Biochemist: What surface does this nanobody cover on its target, an SCP2 domain-containing protein from Eubacteriales?

The target sequence is MITMKEIYSELSTVLKNNTAKNKGISGVFQFDISGEDAMSFSAKLEDGSPTLNEGETDSPTITISMDSNDFKDMVAGKLNGTMAFVSGKLKIKGDMALAMKLDNIIKA

The starting nanobody is QVQLQESGGGLVQAGGSLRLSCAASGSIADAEFVGWYRQAPGKQREFVAISLLGKLYYAGSVKGRFTISRDNAKNTVYLQMNSLEPEDTAVYYCNVYIRNERYWGQGTQVTVSA

Predicted complex (target, then binder):
Amino acid sequence: MITMKEIYSELSTVLKNNTAKNKGISGVFQFDISGEDAMSFSAKLEDGSPTLNEGETDSPTITISMDSNDFKDMVAGKLNGTMAFVSGKLKIKGDMALAMKLDNIIKA
Amino acid sequence: QVQLQESGGGLVQAGGSLRLSCAASGSIADAEFVGWYRQAPGKQREFVAISLLGKLYYAGSVKGRFTISRDNAKNTVYLQMNSLEPEDTAVYYCNVYIRNERYWGQGTQVTVSA
């Protein structure tokens, strides 16, 4: 089964490849992933150009909190991000408009 | 703090209509999310109709029959329910998300008889 460390590595690649698609998007996503395969990391976008770091960052634009199993389902396309928020599986602190772009930002 | 109070529930025959209201104790003009959920006996709470950043979403089972709306001047969210069926029987809850806080109402019972 894919691990959060593997997802982090894949996400870094996807975001780099998505730089042009994500042009115009700036912000700092903090991901606080809990549960069996917990990991905290941040993704900073500067006009679509990504920088990822493990751990917690100061003053993120938005914090996304999810259980690791739910997060893995979301990145695999098995769980829609909007419906995850609607059901309470995805918790948001910060910029809701940026959060609603998340599915498109991270899609390959 | 925002307090939410649902009203308009009750007993109705299949095929009938009800309009639920959710009165908020404060302004909801800046609410990024307003929604209606329901919970039938022995089932998990499920979304019914939501407005998220101005986009409307409906559960497949109610699409075309139910309409969510709001009146910001009255700080009220509505659910118009038409063509009601016995499967719509549930406690209906209002939910509002504003400034990083999610608020729930106490619920109103809707019972649809055959």

Structural biologist: A largely hydrophobic patch: helical residues T82, M83, F85, V86, M96, A97 and M100, strand residues I92 and K93, and G94 in a loop. Numbering is sequential along each chain, without an antibody scheme. All structures and outcomes here are computed, not measured.

Biochemist: The first candidate makes E32D, L52I and N100S in the binder. E32 in CDR1 touches target M96, L52 in CDR2 meets M96 and M100, and N100 in CDR3 touches K93 and hydrogen-bonds to the G94 backbone. How does binding respond?

Structural biologist: Predicted strength is essentially unchanged, so the start stays. D32 and S100 preserve their contacts, I52 keeps only target M100, and binder Y97 gains contact with I92. These conservative mutations seem tolerated together.

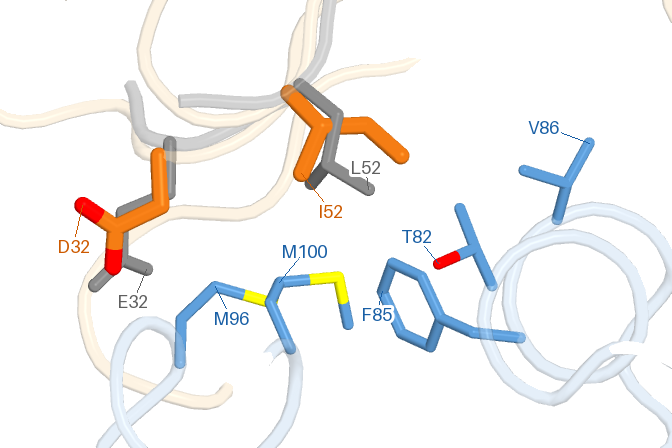
L52I and E32D near target F85, M96 and M100, with old side chains gray, new ones orange and target residues blue. Only one of the repeated predictions is pictured each time, with dashes for its possible hydrogen bonds; only those that persist from model to model count as bonds in the text.

Biochemist: Do E32D, N100S and R102D damage binding? Binder R102, in CDR3, rests against target F85 and hydrogen-bonds to its backbone.

Structural biologist: They do; predicted binding suffers badly, with no reliable placement. The other mutations were just tolerated, so I suspect R102D: aspartate cannot replace arginine's reach or hydrogen-bond donors.

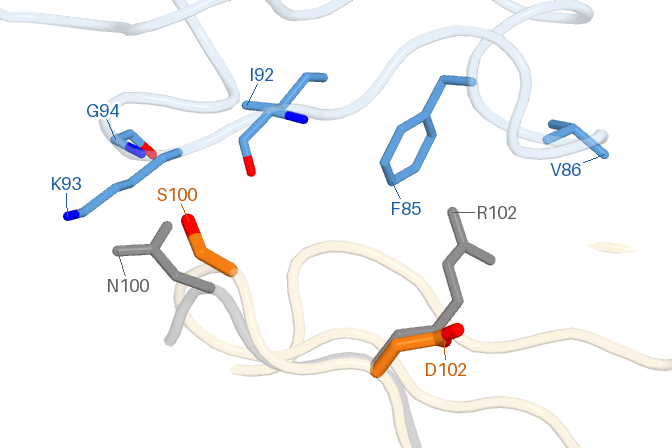
N100S and R102D, laid onto the earlier design's pose, near target F85, K93 and G94.

Biochemist: Do I50W, N100S and R102M improve binding? Binder I50, in CDR2, touches target V86.

Structural biologist: No, predicted binding is far worse and the pose uncertain. Tryptophan may crowd V86, while methionine lacks arginine's donors.

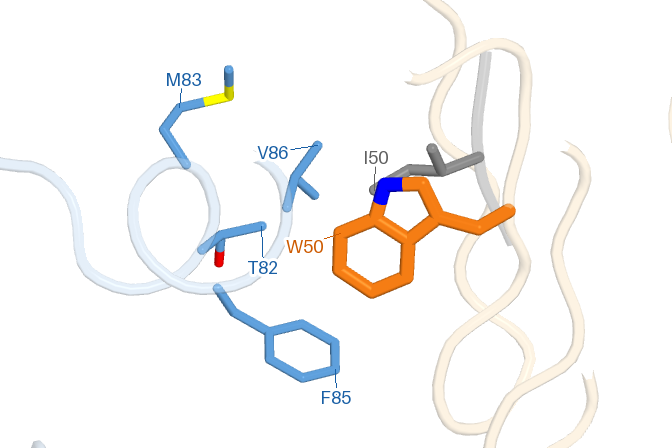
I50W near target M83, F85 and V86.

Biochemist: Is Y57E worse than the best design so far? This CDR2 tyrosine has no consistent target contact.

Structural biologist: No, it is predicted to be equivalent, and isn't kept. Glutamate makes no lasting contact either, which probably explains the tolerance.

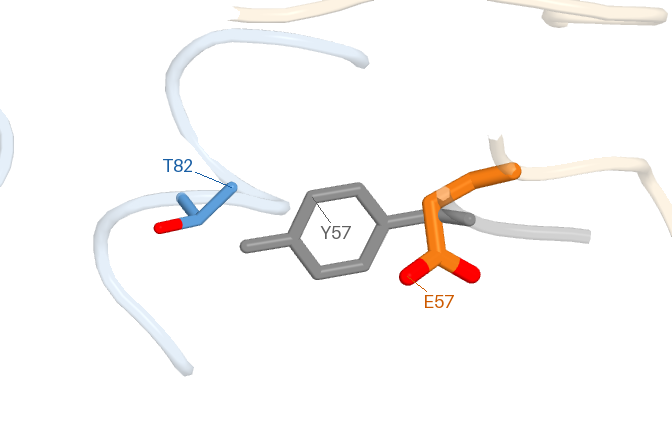
Y57E with target T82.

Biochemist: Will the target be held less tightly after E32L, F33Y and Y97R? Binder F33 in CDR1 contacts F85 and V86; Y97 in CDR3 contacts F85 and M96 and hydrogen-bonds to the I92 backbone.

Structural biologist: Yes, much less tightly in the prediction, with no dependable pose. Arginine may suit that greasy surface poorly, but any of these mutations could be responsible.

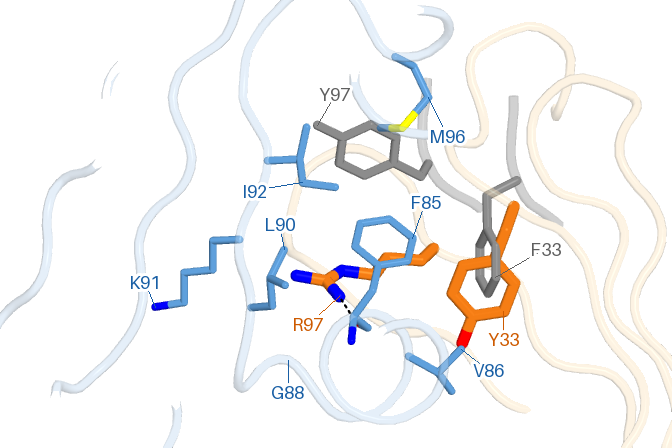
Y97R and F33Y near target F85, V86, I92 and M96.

Biochemist: What is the impact of F33W, L53I and N100A? Binder L53, in CDR2, lies against target M96, A97 and M100.

Structural biologist: Computed strength falls sharply, and the binder has no settled position. A larger ring, altered branching or the lost polar group could each contribute.

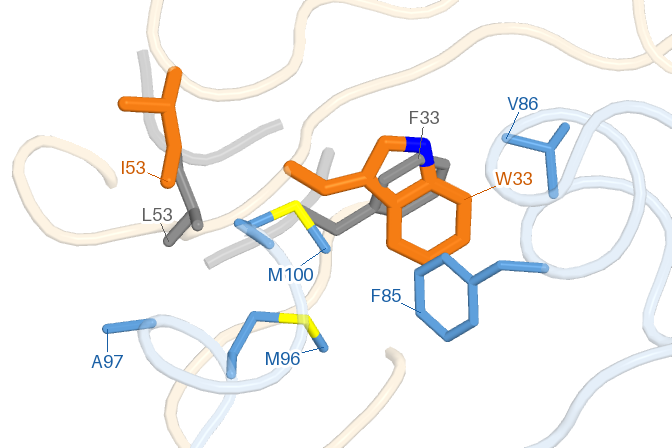
F33W and L53I near target F85, V86, M96 and M100.

Biochemist: Do E32L, Y97L and N100E harm binding? The original residues meet target M96, F85 and the stretch from I92 to G94.

Structural biologist: They do, severely, in the prediction. Without a trustworthy pose, I can only suggest that losing the ring at 97 or the acid at 32 matters.

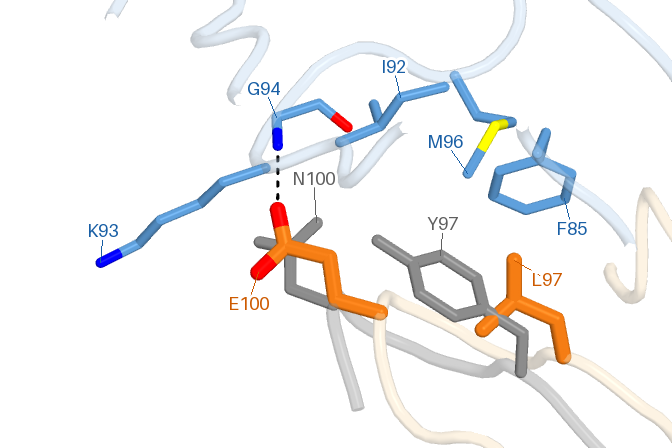
Y97L and N100E near target F85, I92, K93 and G94.

Biochemist: Do F33W, I50P and R102L, replacing residues around target F85 and V86, strengthen binding?

Structural biologist: No, modelled binding is far weaker and the placement unresolved. Proline may distort its strand, and leucine's side chain cannot hydrogen-bond to F85.

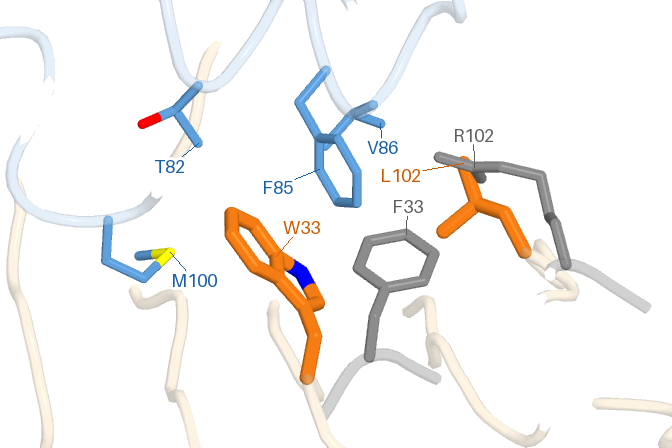
F33W and R102L near target F85 and V86.

Biochemist: Is the candidate with Y57E, Y97F and N100S worse? It removes the Y97 hydroxyl near target I92 and shortens the residue beside G94.

Structural biologist: No, it is predicted to be better, and becomes the best design so far. F97 nestles against F85, I92 and M96 without the hydrogen bond, S100 only grazes I92 through G94, and R102 adds a bond to the V86 backbone. A plain ring may suit this hydrophobic spot, though Y97F is not isolated.

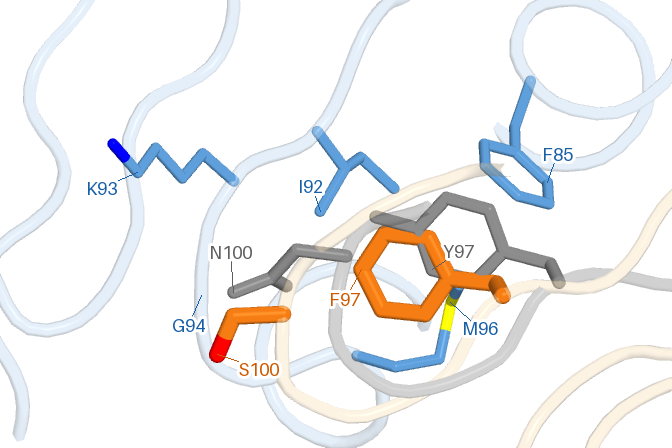
Y97F and N100S near target F85, I92, G94 and M96.

Biochemist: From there, will E32D, L52I and R102D loosen binding? R102 now bonds to the backbones of target F85 and V86.

Structural biologist: Yes, greatly, by prediction, leaving no credible pose. Losing those bonds is again my suspicion.

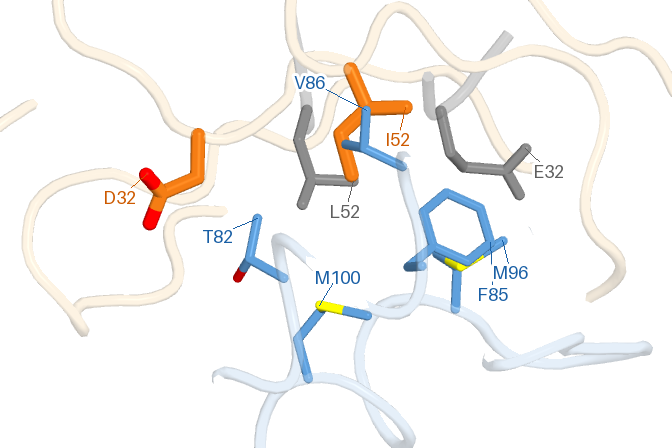
L52I and E32D near target F85, M96 and M100.

Biochemist: What do D30G, E32D and L52I do? Binder D30, in CDR1, has no steady partner, while the others touch target M96.

Structural biologist: Predicted binding is about level, so nothing is kept. G30 stays out of contact, D32 retains M96, and I52 trades M96 for F85 while keeping M100. That further implicates R102D in the previous loss.

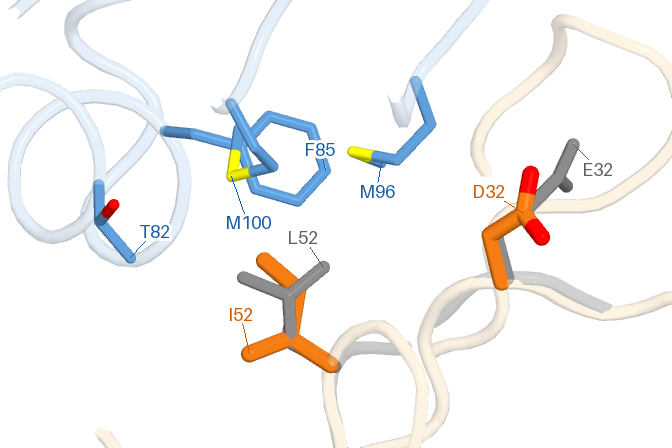
L52I and E32D beside target T82, F85, M96 and M100.

Biochemist: Do F33A, L52I and R99N damage binding? F33 now touches only F85, L52 meets M96 and M100, and R99 in CDR3 has no regular contact.

Structural biologist: They don't; predicted binding improves, and all are carried forward. A33 still touches F85, I52 spans F85, M96 and M100, and binder K55 reaches M100. N99 stays clear, and R102 loses its V86 bond. Shrinking residue 33 may make room for I52, but the credit can't be divided.

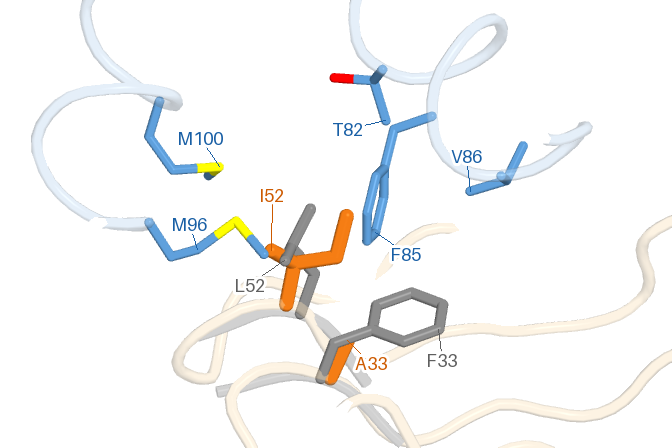
L52I and F33A near target F85, V86, M96 and M100.

Biochemist: Do F97I, S100M and R102G help? F97 contacts target F85, I92 and M96; S100 here touches K93 and bonds to G94; R102 bonds to F85.

Structural biologist: No, predicted binding is far poorer, with no clear pose. Losing the ring and both polar side chains probably undermines CDR3's grip.

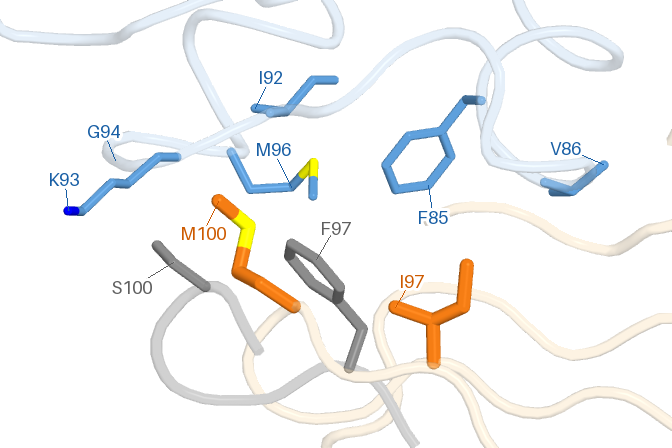
S100M and F97I near target F85, I92, G94 and M96.

Biochemist: Is E32L alone worse than the best design so far? The glutamate touches target M96.

Structural biologist: Yes, far worse in the prediction, and the pose becomes unreliable despite the hydrophobic neighbor. The contacts don't explain it, but this mutation may have contributed to the earlier losses that included it.

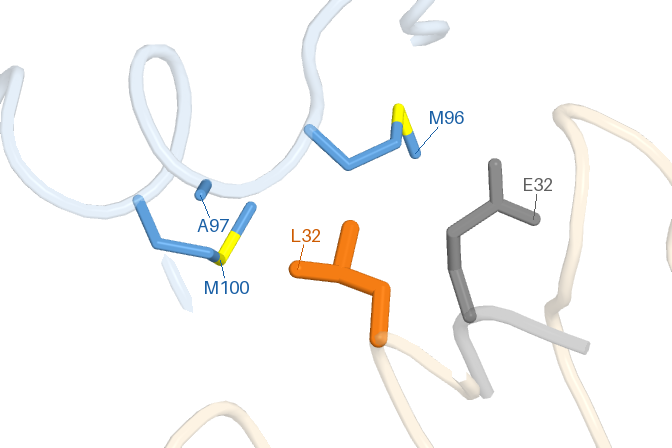
E32L near target M96, A97 and M100.

Biochemist: Will E32D alone, at that same M96 contact, weaken the hold?

Structural biologist: No, the target is predicted to be held more tightly, and this becomes the best design so far. D32 still touches M96, so contacts don't explain the gain. A short acid may suit the loop, although earlier combinations containing it showed no benefit.

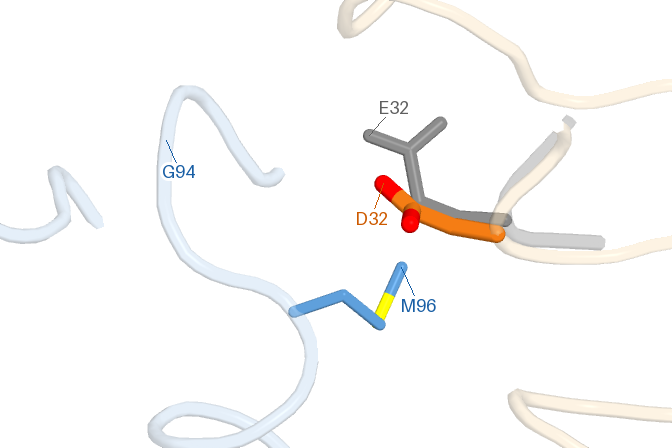
E32D near target G94 and M96.

Biochemist: What is the effect of I52E, F97L and S100L? I52 and F97 share target F85 and M96, and S100 bonds to G94.

Structural biologist: Computed strength drops steeply, with no convincing placement. Burying a charge at 52 is probably costly, and the ring and hydroxyl disappear too.

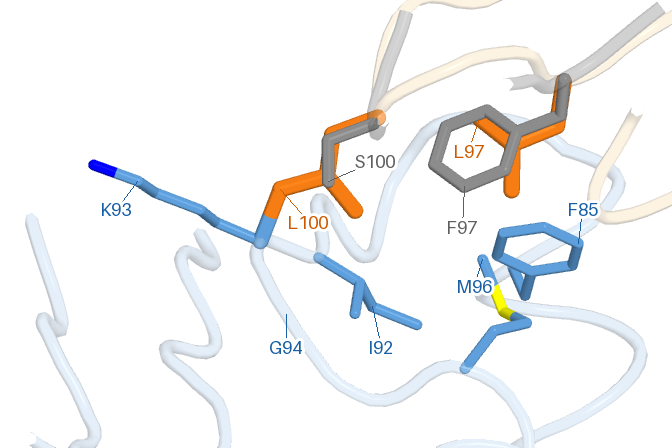
S100L and F97L near target F85, I92, G94 and M96.

Biochemist: Do I52L, F97Y and R102Y impair binding? All the outgoing residues touch target F85.

Structural biologist: They do; predicted binding suffers greatly. L52 keeps the same partners, but Y97 leaves F85 and I92, keeping M96 and bonding to the G94 backbone. Y102 touches F85 without a hydrogen bond, and K55 loses M100. The earlier design tolerated L52 and Y97, so I suspect chiefly R102Y.

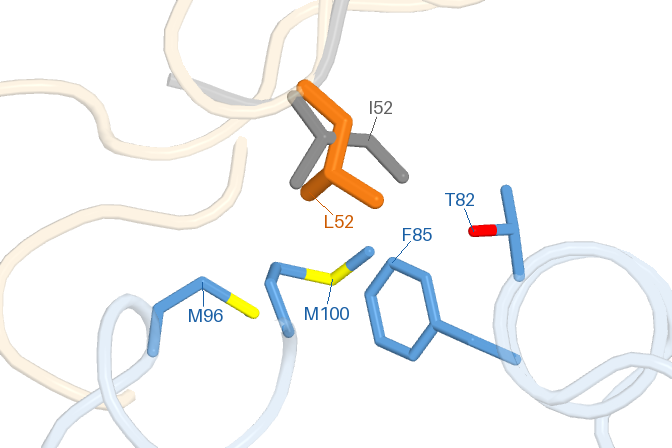
I52L near target F85, M96 and M100.

Biochemist: Which design comes out best overall?

Structural biologist: The one carrying E32D, F33A, L52I, Y57E, Y97F, R99N and N100S. Its predicted binding is far better than the start's, with moderate confidence in the interface.

Its sequence is QVQLQESGGGLVQAGGSLRLSCAASGSIADADAVGWYRQAPGKQREFVAISILGKLEYAGSVKGRFTISRDNAKNTVYLQMNSLEPEDTAVYYCNVFINSERYWGQGTQVTVSA

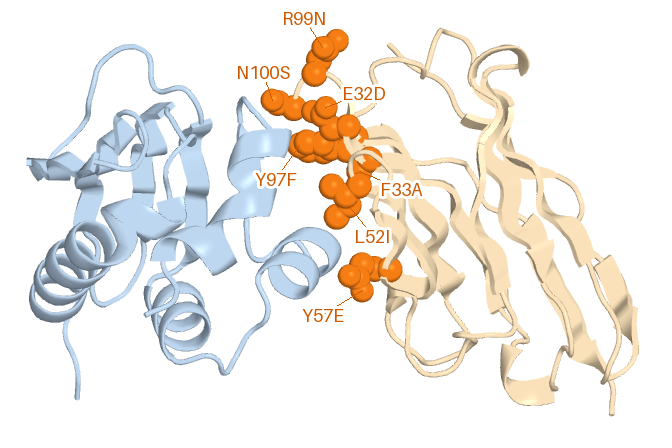
The final complex, target pale blue and binder pale orange, with side chains that differ from the start as orange spheres.

Biochemist: What does this target want from a binder?

Structural biologist: The predictions favor hydrophobic cover with polar groups reaching exposed backbone. Binder F97 meets target F85, I92 and M96, while I52 and L53 cover M96 and M100, with K55 alongside. I50 and framework residues F47 and Y37 surround V86; Y37 also bonds to its backbone.

They favor arginine at binder position 102 for the F85 backbone, a small polar residue at 100 for G94, and an acid, preferably aspartate, at 32. Alanine suffices at 33, and 57 accepts glutamate.

Avoid leucine at 32. Be wary of replacing R102, removing the ring at 97, enlarging 33 or 100, putting tryptophan or proline at 50, or adding charge at 52, though those warnings rest on combined mutations.